# Nanobody variants against chloroplast outer envelope pore protein 21A

The surface this nanobody covers is made largely of β-strands rich in lysine and arginine, together with neighbouring loops and a small aromatic patch. It belongs to outer envelope pore protein 21A, from the chloroplasts of flowering plants (Mesangiospermae).

Target sequence: METSLRYATNSRSLKIHAKEKFPVNSKTRLQLHGELDTGAGVPSYFCAMIRYFFHEASTNLGVGLHYDKREKLRCLVRGKKKFPVITDEVVTFNIKGRCDFDQDLVQRNAKGAAEFDWNIWKFQKDQDLRLRIGYEMFEKVPYMQIRENNWTFNTNLKGKWNVRYDL

Starting nanobody: QVQLQESGGGLVQAGGSLRLSCAASGFTFRNFIMGWYRQAPGKEREFVAAIAYNGSGDYADSVKGRFTISRDNAKNTVYLQMNSLKPEDTAVYYCAALGDDDDDDIDYWGQGTQVTVSS

Predicted complex (target, then binder):
């Protein structure tokens, strides 16, 4: 089980996130994850997803179910394709998308993004540093991620940010 | 910190064999699909083989029947047994823990080990 602590500008409370992954075979993985709101002491949401990996195309697709008390059950579909830079193995270009549907299969949300990941192994002694810069096409907002070892910081130009610490 | 360290590369004659190893640390090894990729000079990095925790493997068509991927879950180590090597197998071979985080979906990569197959 992988666990993390999370805090975001829109929630104002510390969350405990837990994830469990079950690799069914070399191409298929079942994932379960959920979040506990420490302020309220109750689960925020649960999610179950099946992901399929096309290794030769550096592409994965996922379908899943997401439940929370406010928006109830949602079906989700997601995909991501990675484009490694041939001459620079520390930089990749990604295209990704996600759609959420309610129980009547009406689309409730869509996201699409393009991003560059810069992966710096051992930036300093015992440091693993990653920088991501991207653009979300539906909300038309640039975003950035910085990851240093167990810490991840995300921000965008609309003033939203979050912090994650992997336990 | 995630670390992937490859070893076992070198120079070998065509038709020969090599065994690559990848020692992994800093993550829950059983939860990752582990893989081998390779990149020849001037070419795109290409998939070679992948293996799940239960030993289920998948191979690129170009290496099926010649390469075998395996894992030792007690030692957090992945192996690539390469038999009947051809000059076209010459490349830098990379160990990978395939990206699986819904939030940041990042692959972890080793530094690579050179394999050279002479004719």
């Amino acid at each position: 089980m992988e666990t993390s602590l999370r805090y975001a500008t829109n929630s104002r409370s510390l969350k405990i996130h837990a994830k469990e992954k079950f690799p069914v075979n070399s191409k298929t993985r079942l994932q379960l994850h959920g979040e506990l709101d420490t302020g309220a002491g109750v689960p925020s949401y649960f999610c179950a997803m099946i992901r399929y990996f096309f290794h030769e195309a550096s592409t994965n697709l996922g379908v899943g179910l997401h439940y929370d008390k406010r928006e109830k059950l949602r079906c989700l579909v997601r995909g991501k394709k990675k484009f490694p830079v041939i001459t620079d193995e520390v930089v990749t270009f990604n295209i990704k998308g996600r759609c959420d549907f309610d129980q009547d299969l009406v689309q409730r949300n869509a996201k699409g993004a393009a991003e560059f990941d810069w992966n710096i192994w051992k930036f300093q002694k015992d440091q693993d540093l990653r920088l991501r810069i991207g653009y979300e096409m539906f909300e038309k907002v640039p975003y950035m991620q910085i990851r240093e070892n167990n810490w991840t910081f995300n921000t965008n130009l609309k003033g939203k940010w979050n912090v994650r610490y992997d336990l | 910190q995630v670390q992937l360290q490859e070893s076992g590369g070198g120079l070998v004659q065509a038709g020969g064999s090599l065994r690559l190893s990848c020692a992994a640390s800093g993550f829950t090894f059983r939860n990752f699909i582990m893989g081998w990729y390779r990149q020849a000079p001037g070419k795109e990095r290409e998939f070679v083989a992948a293996i799940a925790y239960n030993g289920s493997g998948d191979y690129a068509d170009s290496v099926k029947g010649r390469f075998t991927i395996s894992r030792d879950n007690a030692k957090n180590t992945v192996y690539l047994q390469m038999n009947s090597l051809k000059p076209e197998d010459t490349a830098v071979y990379y160990c990978a823990a395939l990206g699986d985080d819904d939030d940041d979906d990042i692959d972890y990569w080793g530094q690579g080990t050179q394999v050279t197959v002479s004719s």

Every structure and binding outcome here is a prediction, with no measurement behind it. Residues are numbered sequentially along each chain, not by an antibody scheme. Each round alters the parent sequence, meaning the best design so far.

At the start, the binder's aspartate-rich CDR3 forms salt bridges with the target's basic side chains. CDR1 and CDR2 lie against target Val24 to Lys27, Phe53 and His55.

## Round 1: Ile33His

Ile33His, in CDR1, ranks worse than the starting design. The isoleucine rests against target Ser26 and Phe53, where a polar ring may fit less well. The variant cannot be placed reliably, so its contacts are unknown.

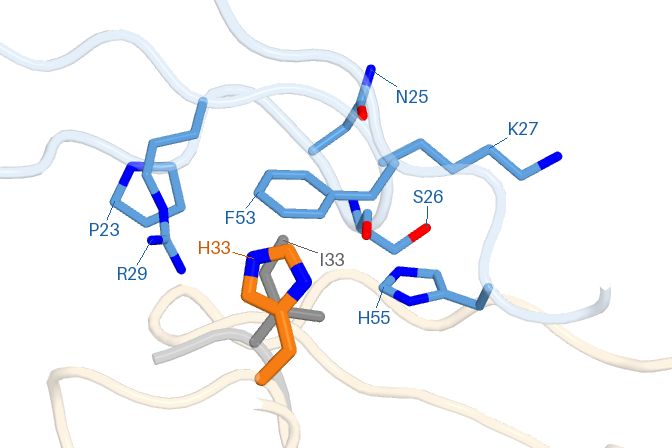
Ile33His near target Ser26, Phe53 and His55, with the old side chain gray, the new one orange and target residues blue. Throughout, dashed lines are the polar contacts of just the one model drawn; the discussion ignores those that don't recur across predictions.

## Round 2: Ala52His

Ala52His, in CDR2, is a predicted loss. The alanine's methyl group sits against target Asn25. Histidine may crowd that spot, though the modelled complex is too uncertain to show it.

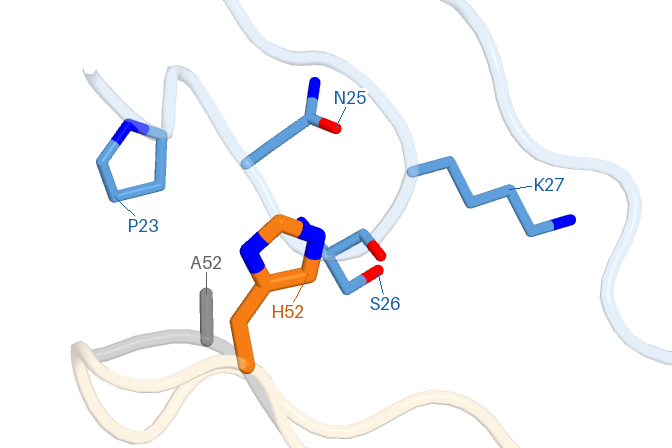
Ala52His beside target Pro23, Asn25, Ser26 and Lys27.

## Round 3: Asn31Glu

Asn31Glu gives a better predicted binder and becomes the parent sequence. The CDR1 asparagine only grazes the target, whereas glutamate hydrogen-bonds to the backbone of target Met1 and lies against Glu2 and Lys21. Its longer reach appears to outweigh repulsion from target Glu2 and Glu20.

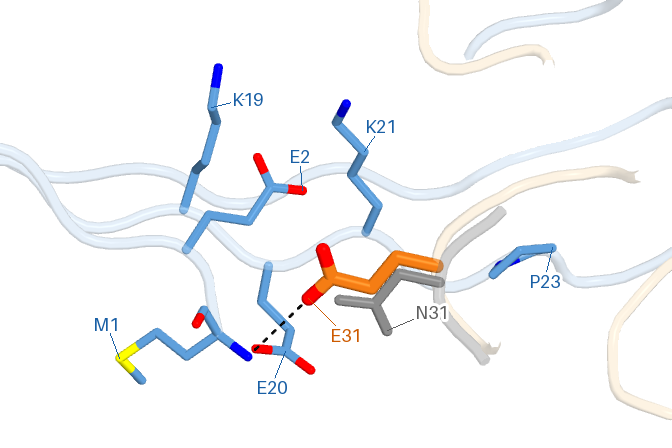
Asn31Glu among target Met1, Glu2, Glu20 and Lys21.

## Round 4: Ile33Thr

With Ile33Thr, the nanobody is predicted to bind more weakly. Isoleucine touches target Pro23, Ser26 and Phe53, while the shorter threonine merely brushes His55. Together with the histidine result, this suggests the site prefers a nonpolar side chain.

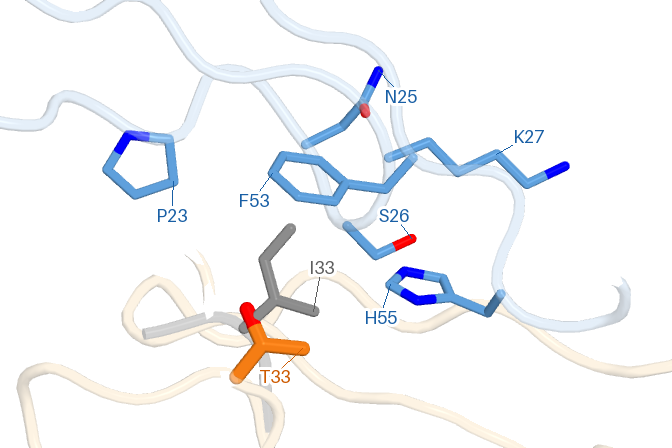
Ile33Thr with target Pro23, Ser26, Phe53 and His55.

## Round 5: Gly57Ala + Gly99Asp + Asp100Ser + Asp103Trp

Gly57Ala + Gly99Asp + Asp100Ser + Asp103Trp is a predicted gain, and all four swaps carry forward. In CDR3, position 103 trades a salt bridge with target Arg6 for broad tryptophan contact along target Lys96 to Arg98 and Lys111 to Ala113, plus a backbone hydrogen bond to Lys96.

Binder Asp99 replaces glycine's backbone bond to target Lys21 with salt bridges to Lys21 and Arg29. Binder Ser100 gives up salt bridges with target Arg51 and Lys80 but hydrogen-bonds to Asn60 and Lys82. In CDR2, position 57 still only skims target Ser26. This round alone cannot apportion the credit.

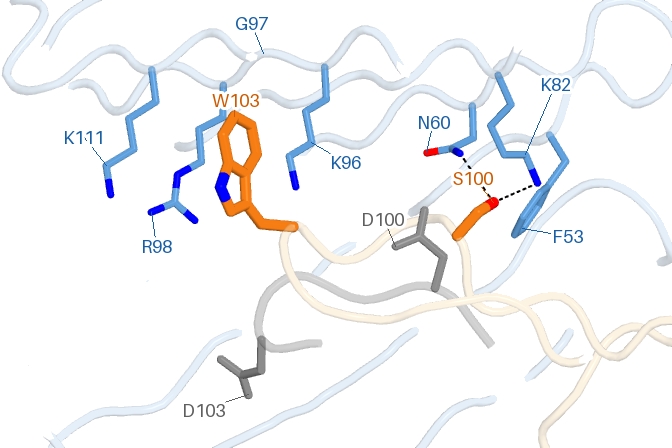
Asp103Trp and Asp100Ser near target Asn60, Lys82, Lys96 and Arg98, with the old binder laid onto the new pose.

## Round 6: Ala57Leu

Ala57Leu ranks far worse. Leucine turns a glancing contact with target Ser26 into a backbone hydrogen bond, while binder Asp61 loses both a backbone bond and a like-charge encounter with target Glu56. These contacts do not explain so large a drop.

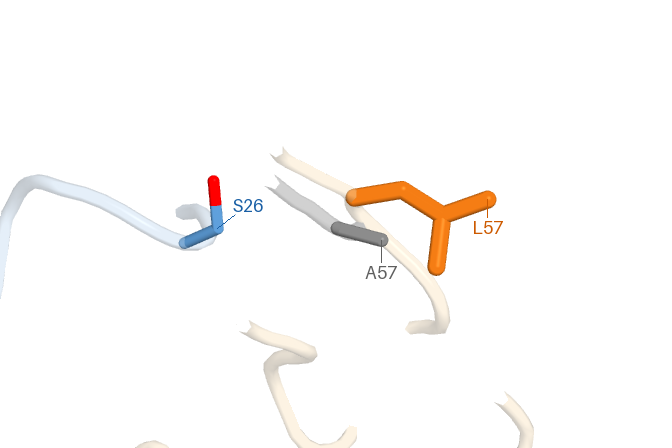
Ala57Leu next to target Ser26.

## Round 7: Asp58Leu

The Asp58Leu variant is expected to be a much weaker binder. The CDR2 aspartate pairs with target Lys27 and touches His55. Leucine cannot form that salt bridge, a plausible cause, although no dependable pose emerges for the variant.

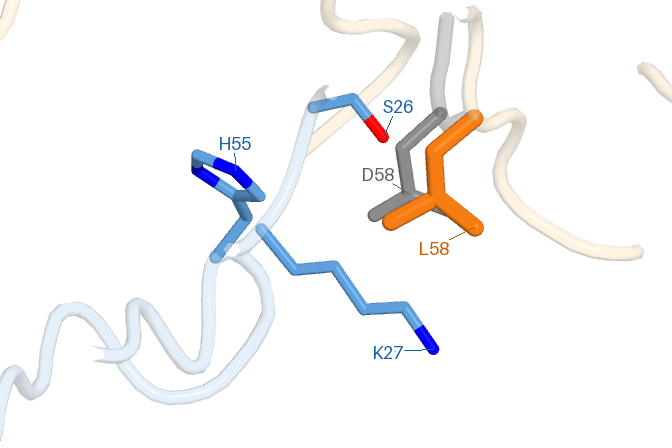
Asp58Leu with target Ser26, Lys27 and His55.

## Round 8: Asp101Trp

Asp101Trp brings a large predicted loss. The CDR3 aspartate forms salt bridges with target Arg29 and Arg51. Tryptophan keeps the backbone bond to Arg51 and settles against target Phe53 and Ser58 to Asn60, while the binder's framework loses contacts. The new packing apparently cannot repay these losses.

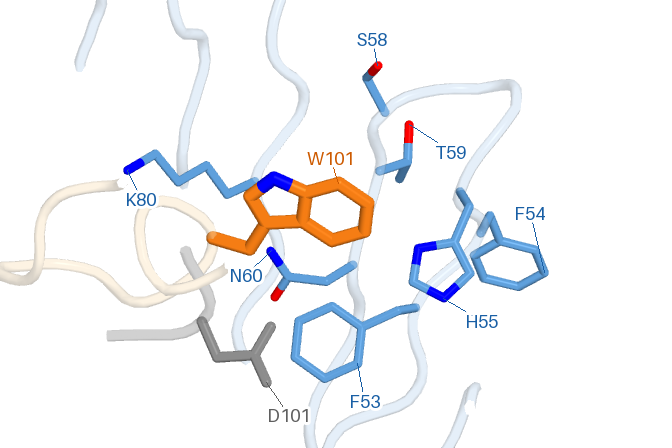
Asp101Trp near target Phe53, Ser58, Thr59 and Asn60.

## Round 9: Asp99Gly

Asp99Gly, a reversion, ranks better and enters the parent sequence. Aspartate's salt bridges to target Lys21 and Arg29 disappear, but so does its closeness to the negative Glu2. Binder Gln1 gains a bond to the backbone of target Asp126, and binder Ile106 meets target Asp117. Less repulsion or a freer loop may account for the result.

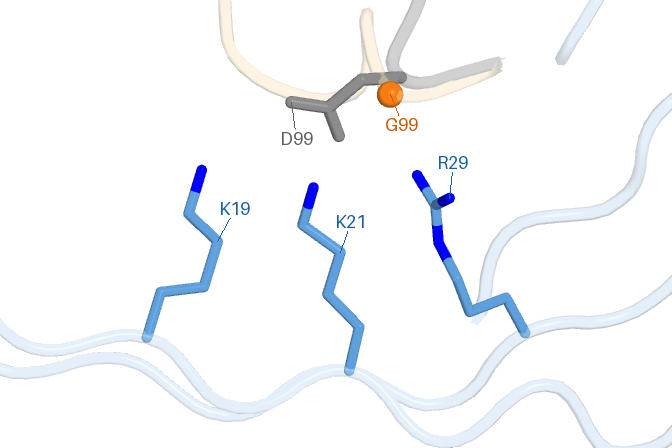
Asp99Gly beside target Lys19, Lys21 and Arg29.

## Round 10: Gly99Ser

Gly99Ser leaves the ranking about level, so glycine stays. Where glycine makes little contact, serine adds a backbone hydrogen bond to target Arg29. Binder Ser100 gains backbone bonds as binder Asp101 and Trp103 lose some, changes that may cancel.

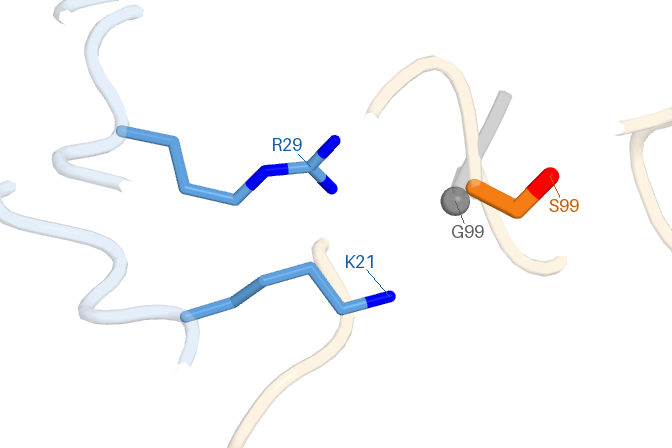
Gly99Ser with target Lys21 and Arg29.

## Round 11: Gly99Tyr

Gly99Tyr makes a far poorer predicted binder. Unlike glycine, tyrosine reaches target Phe53 and His55, but binder Gln1, Glu31 and Arg45 lose existing contacts. A bulky ring here may disturb how the rest of the nanobody sits.

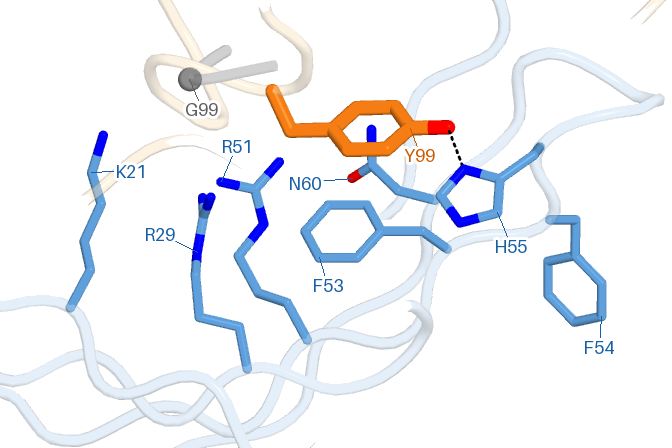
Gly99Tyr among target Arg29, Phe53 and His55.

## Round 12: Arg30Tyr

Predicted binding is essentially unchanged by Arg30Tyr, and the parent sequence keeps its CDR1 arginine. A salt bridge with target Glu20 gives way to hydrogen bonds with Glu20 and the Met1 backbone, seemingly an even trade.

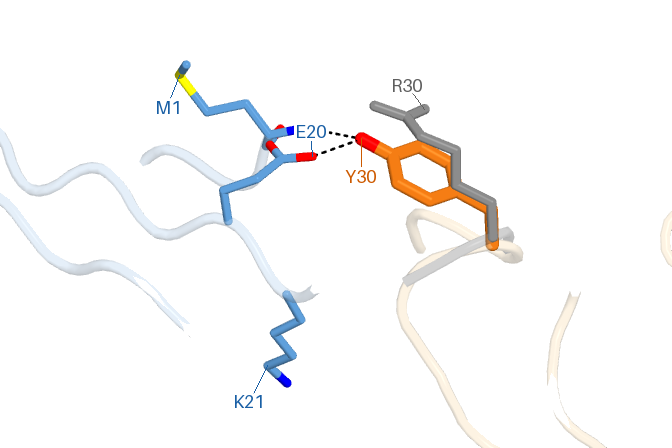
Arg30Tyr near target Met1, Glu20 and Lys21.

## Round 13: Trp103Asp

Trp103Asp is predicted to bind much more weakly. The pose shifts, and aspartate pairs with target Arg6 and Lys19 instead of covering Lys96 to Arg98 and Lys111. This reversion isolates the tryptophan's value, which probably comes from laying a flat ring against backbone and the hydrocarbon stems of basic side chains.

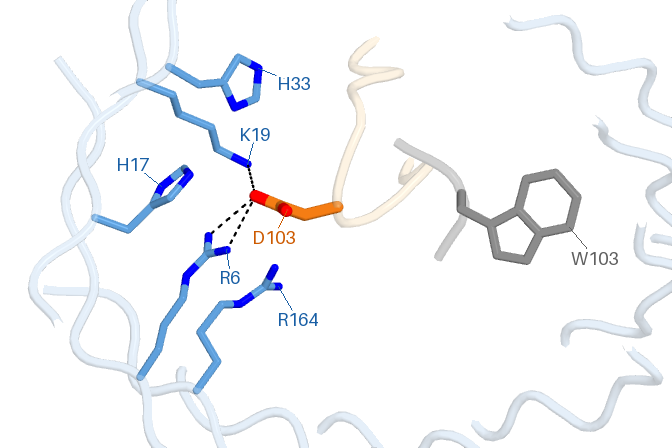
Trp103Asp near target Arg6 and Lys19, with the old binder laid onto the new pose.

## Round 14: Glu31Trp + Ser56Gln + Trp103Arg + Tyr108Thr

Glu31Trp + Ser56Gln + Trp103Arg + Tyr108Thr ranks far worse, with no trustworthy placement. In the parent sequence, these residues contact target Met1, Ser26, Lys96 and Arg130 respectively, among others. Arginine at binder position 103 may be repelled by the basic surface, but no swap can be blamed individually.

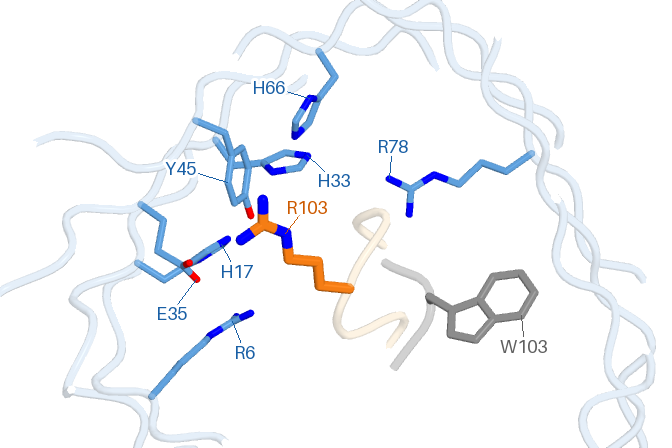
Trp103Arg near target Arg6, His17, Glu35 and Arg78, with the variant laid onto the earlier design's pose.

## Round 15: Ile106Leu

Ile106Leu, in CDR3, is a large predicted loss. Leucine still meets target Asp117 and Arg130 but no longer Arg132, and binder Gln1, Arg45 and Asp58 also lose contacts. Since the two side chains are isomers, the position of the branch likely matters.

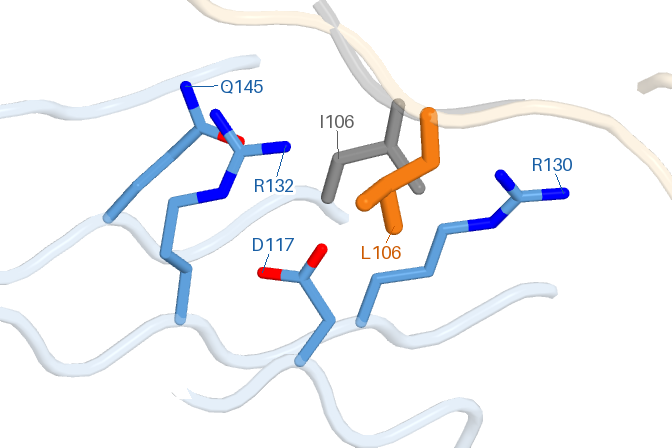
Ile106Leu with target Asp117, Arg130 and Arg132.

## Round 16: Arg30Val + Ser56Thr + Ile106Tyr + Asp107Trp

Arg30Val + Ser56Thr + Ile106Tyr + Asp107Trp yields a far poorer predicted binder. In a shifted pose, binder positions 30 and 107 lose their salt bridges with target Glu20 and Lys82. Binder Tyr106 retains only target Arg130, while binder Thr56 preserves serine's contacts. The individual effects cannot be separated.

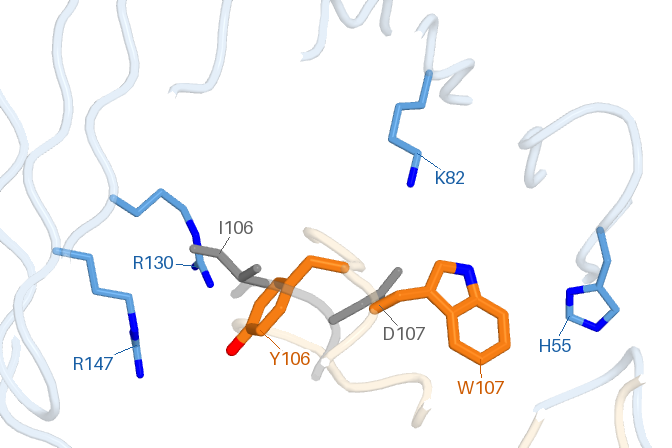
Ile106Tyr and Asp107Trp near target His55, Lys82 and Arg130, with the old binder laid onto the new pose.

## Round 17: Ser100Asn

Ser100Asn ranks far worse. Serine has no stable target contact in the parent sequence, whereas asparagine hydrogen-bonds to target Lys21. Distant contacts rearrange, with binder Gln1 losing its bonds to target Asp126 and Asn150, but the size of the drop is not clearly explained.

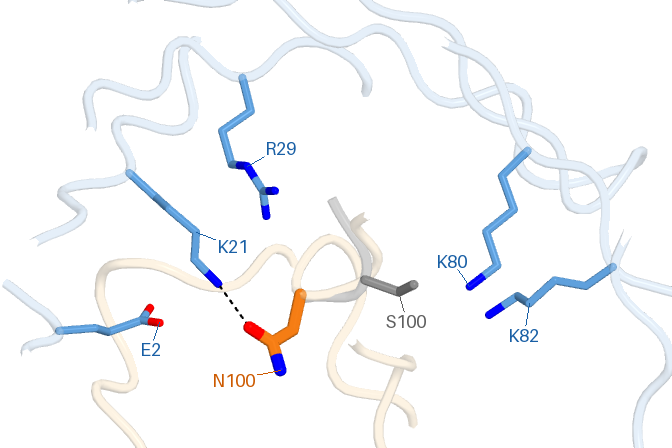
Ser100Asn among target Glu2, Lys21 and Arg29.

## Asn31Glu + Gly57Ala + Asp100Ser + Asp103Trp

The best design overall is the parent sequence from round 9. It ranks far better than the start, and its interface is modelled with confidence.

Final sequence: QVQLQESGGGLVQAGGSLRLSCAASGFTFREFIMGWYRQAPGKEREFVAAIAYNGSADYADSVKGRFTISRDNAKNTVYLQMNSLKPEDTAVYYCAALGSDDWDDIDYWGQGTQVTVSS

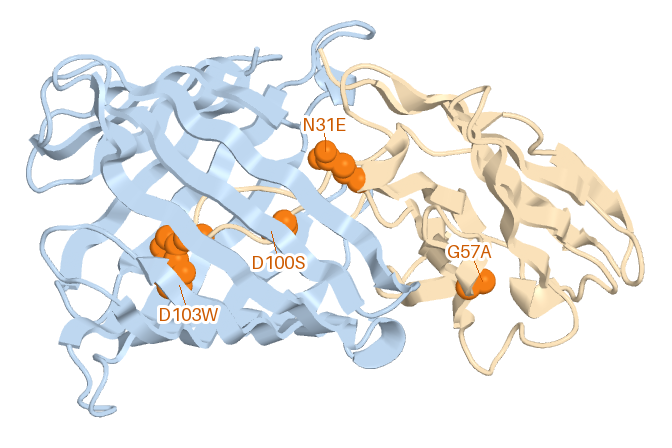
The whole final complex, with the target pale blue, the binder pale orange and side chains that differ from the start as orange spheres.

Against this target, the predictions favor an acidic CDR3 with well-fitted hydrophobic anchors: binder Trp103 against target Lys96 to Arg98 and Lys111, and binder Ile106 against target Asp117, Arg130 and Arg132. They also favor binder Asp101 by target Arg51, binder Asp58 by target Lys27, binder Glu31 reaching the target's N-terminus, and nonpolar binder Ile33 on target Phe53.

Small side chains rank best at binder positions 52, 57, 99 and 100, while position 30 accepts arginine or tyrosine. The predictions argue against adding bulk at those small positions, reshaping either isoleucine, or making Asp58 or Asp101 hydrophobic. They also argue against adding acid wherever a salt bridge is possible: basic as this surface is, glycine outranks aspartate at binder position 99, and tryptophan far outranks it at 103.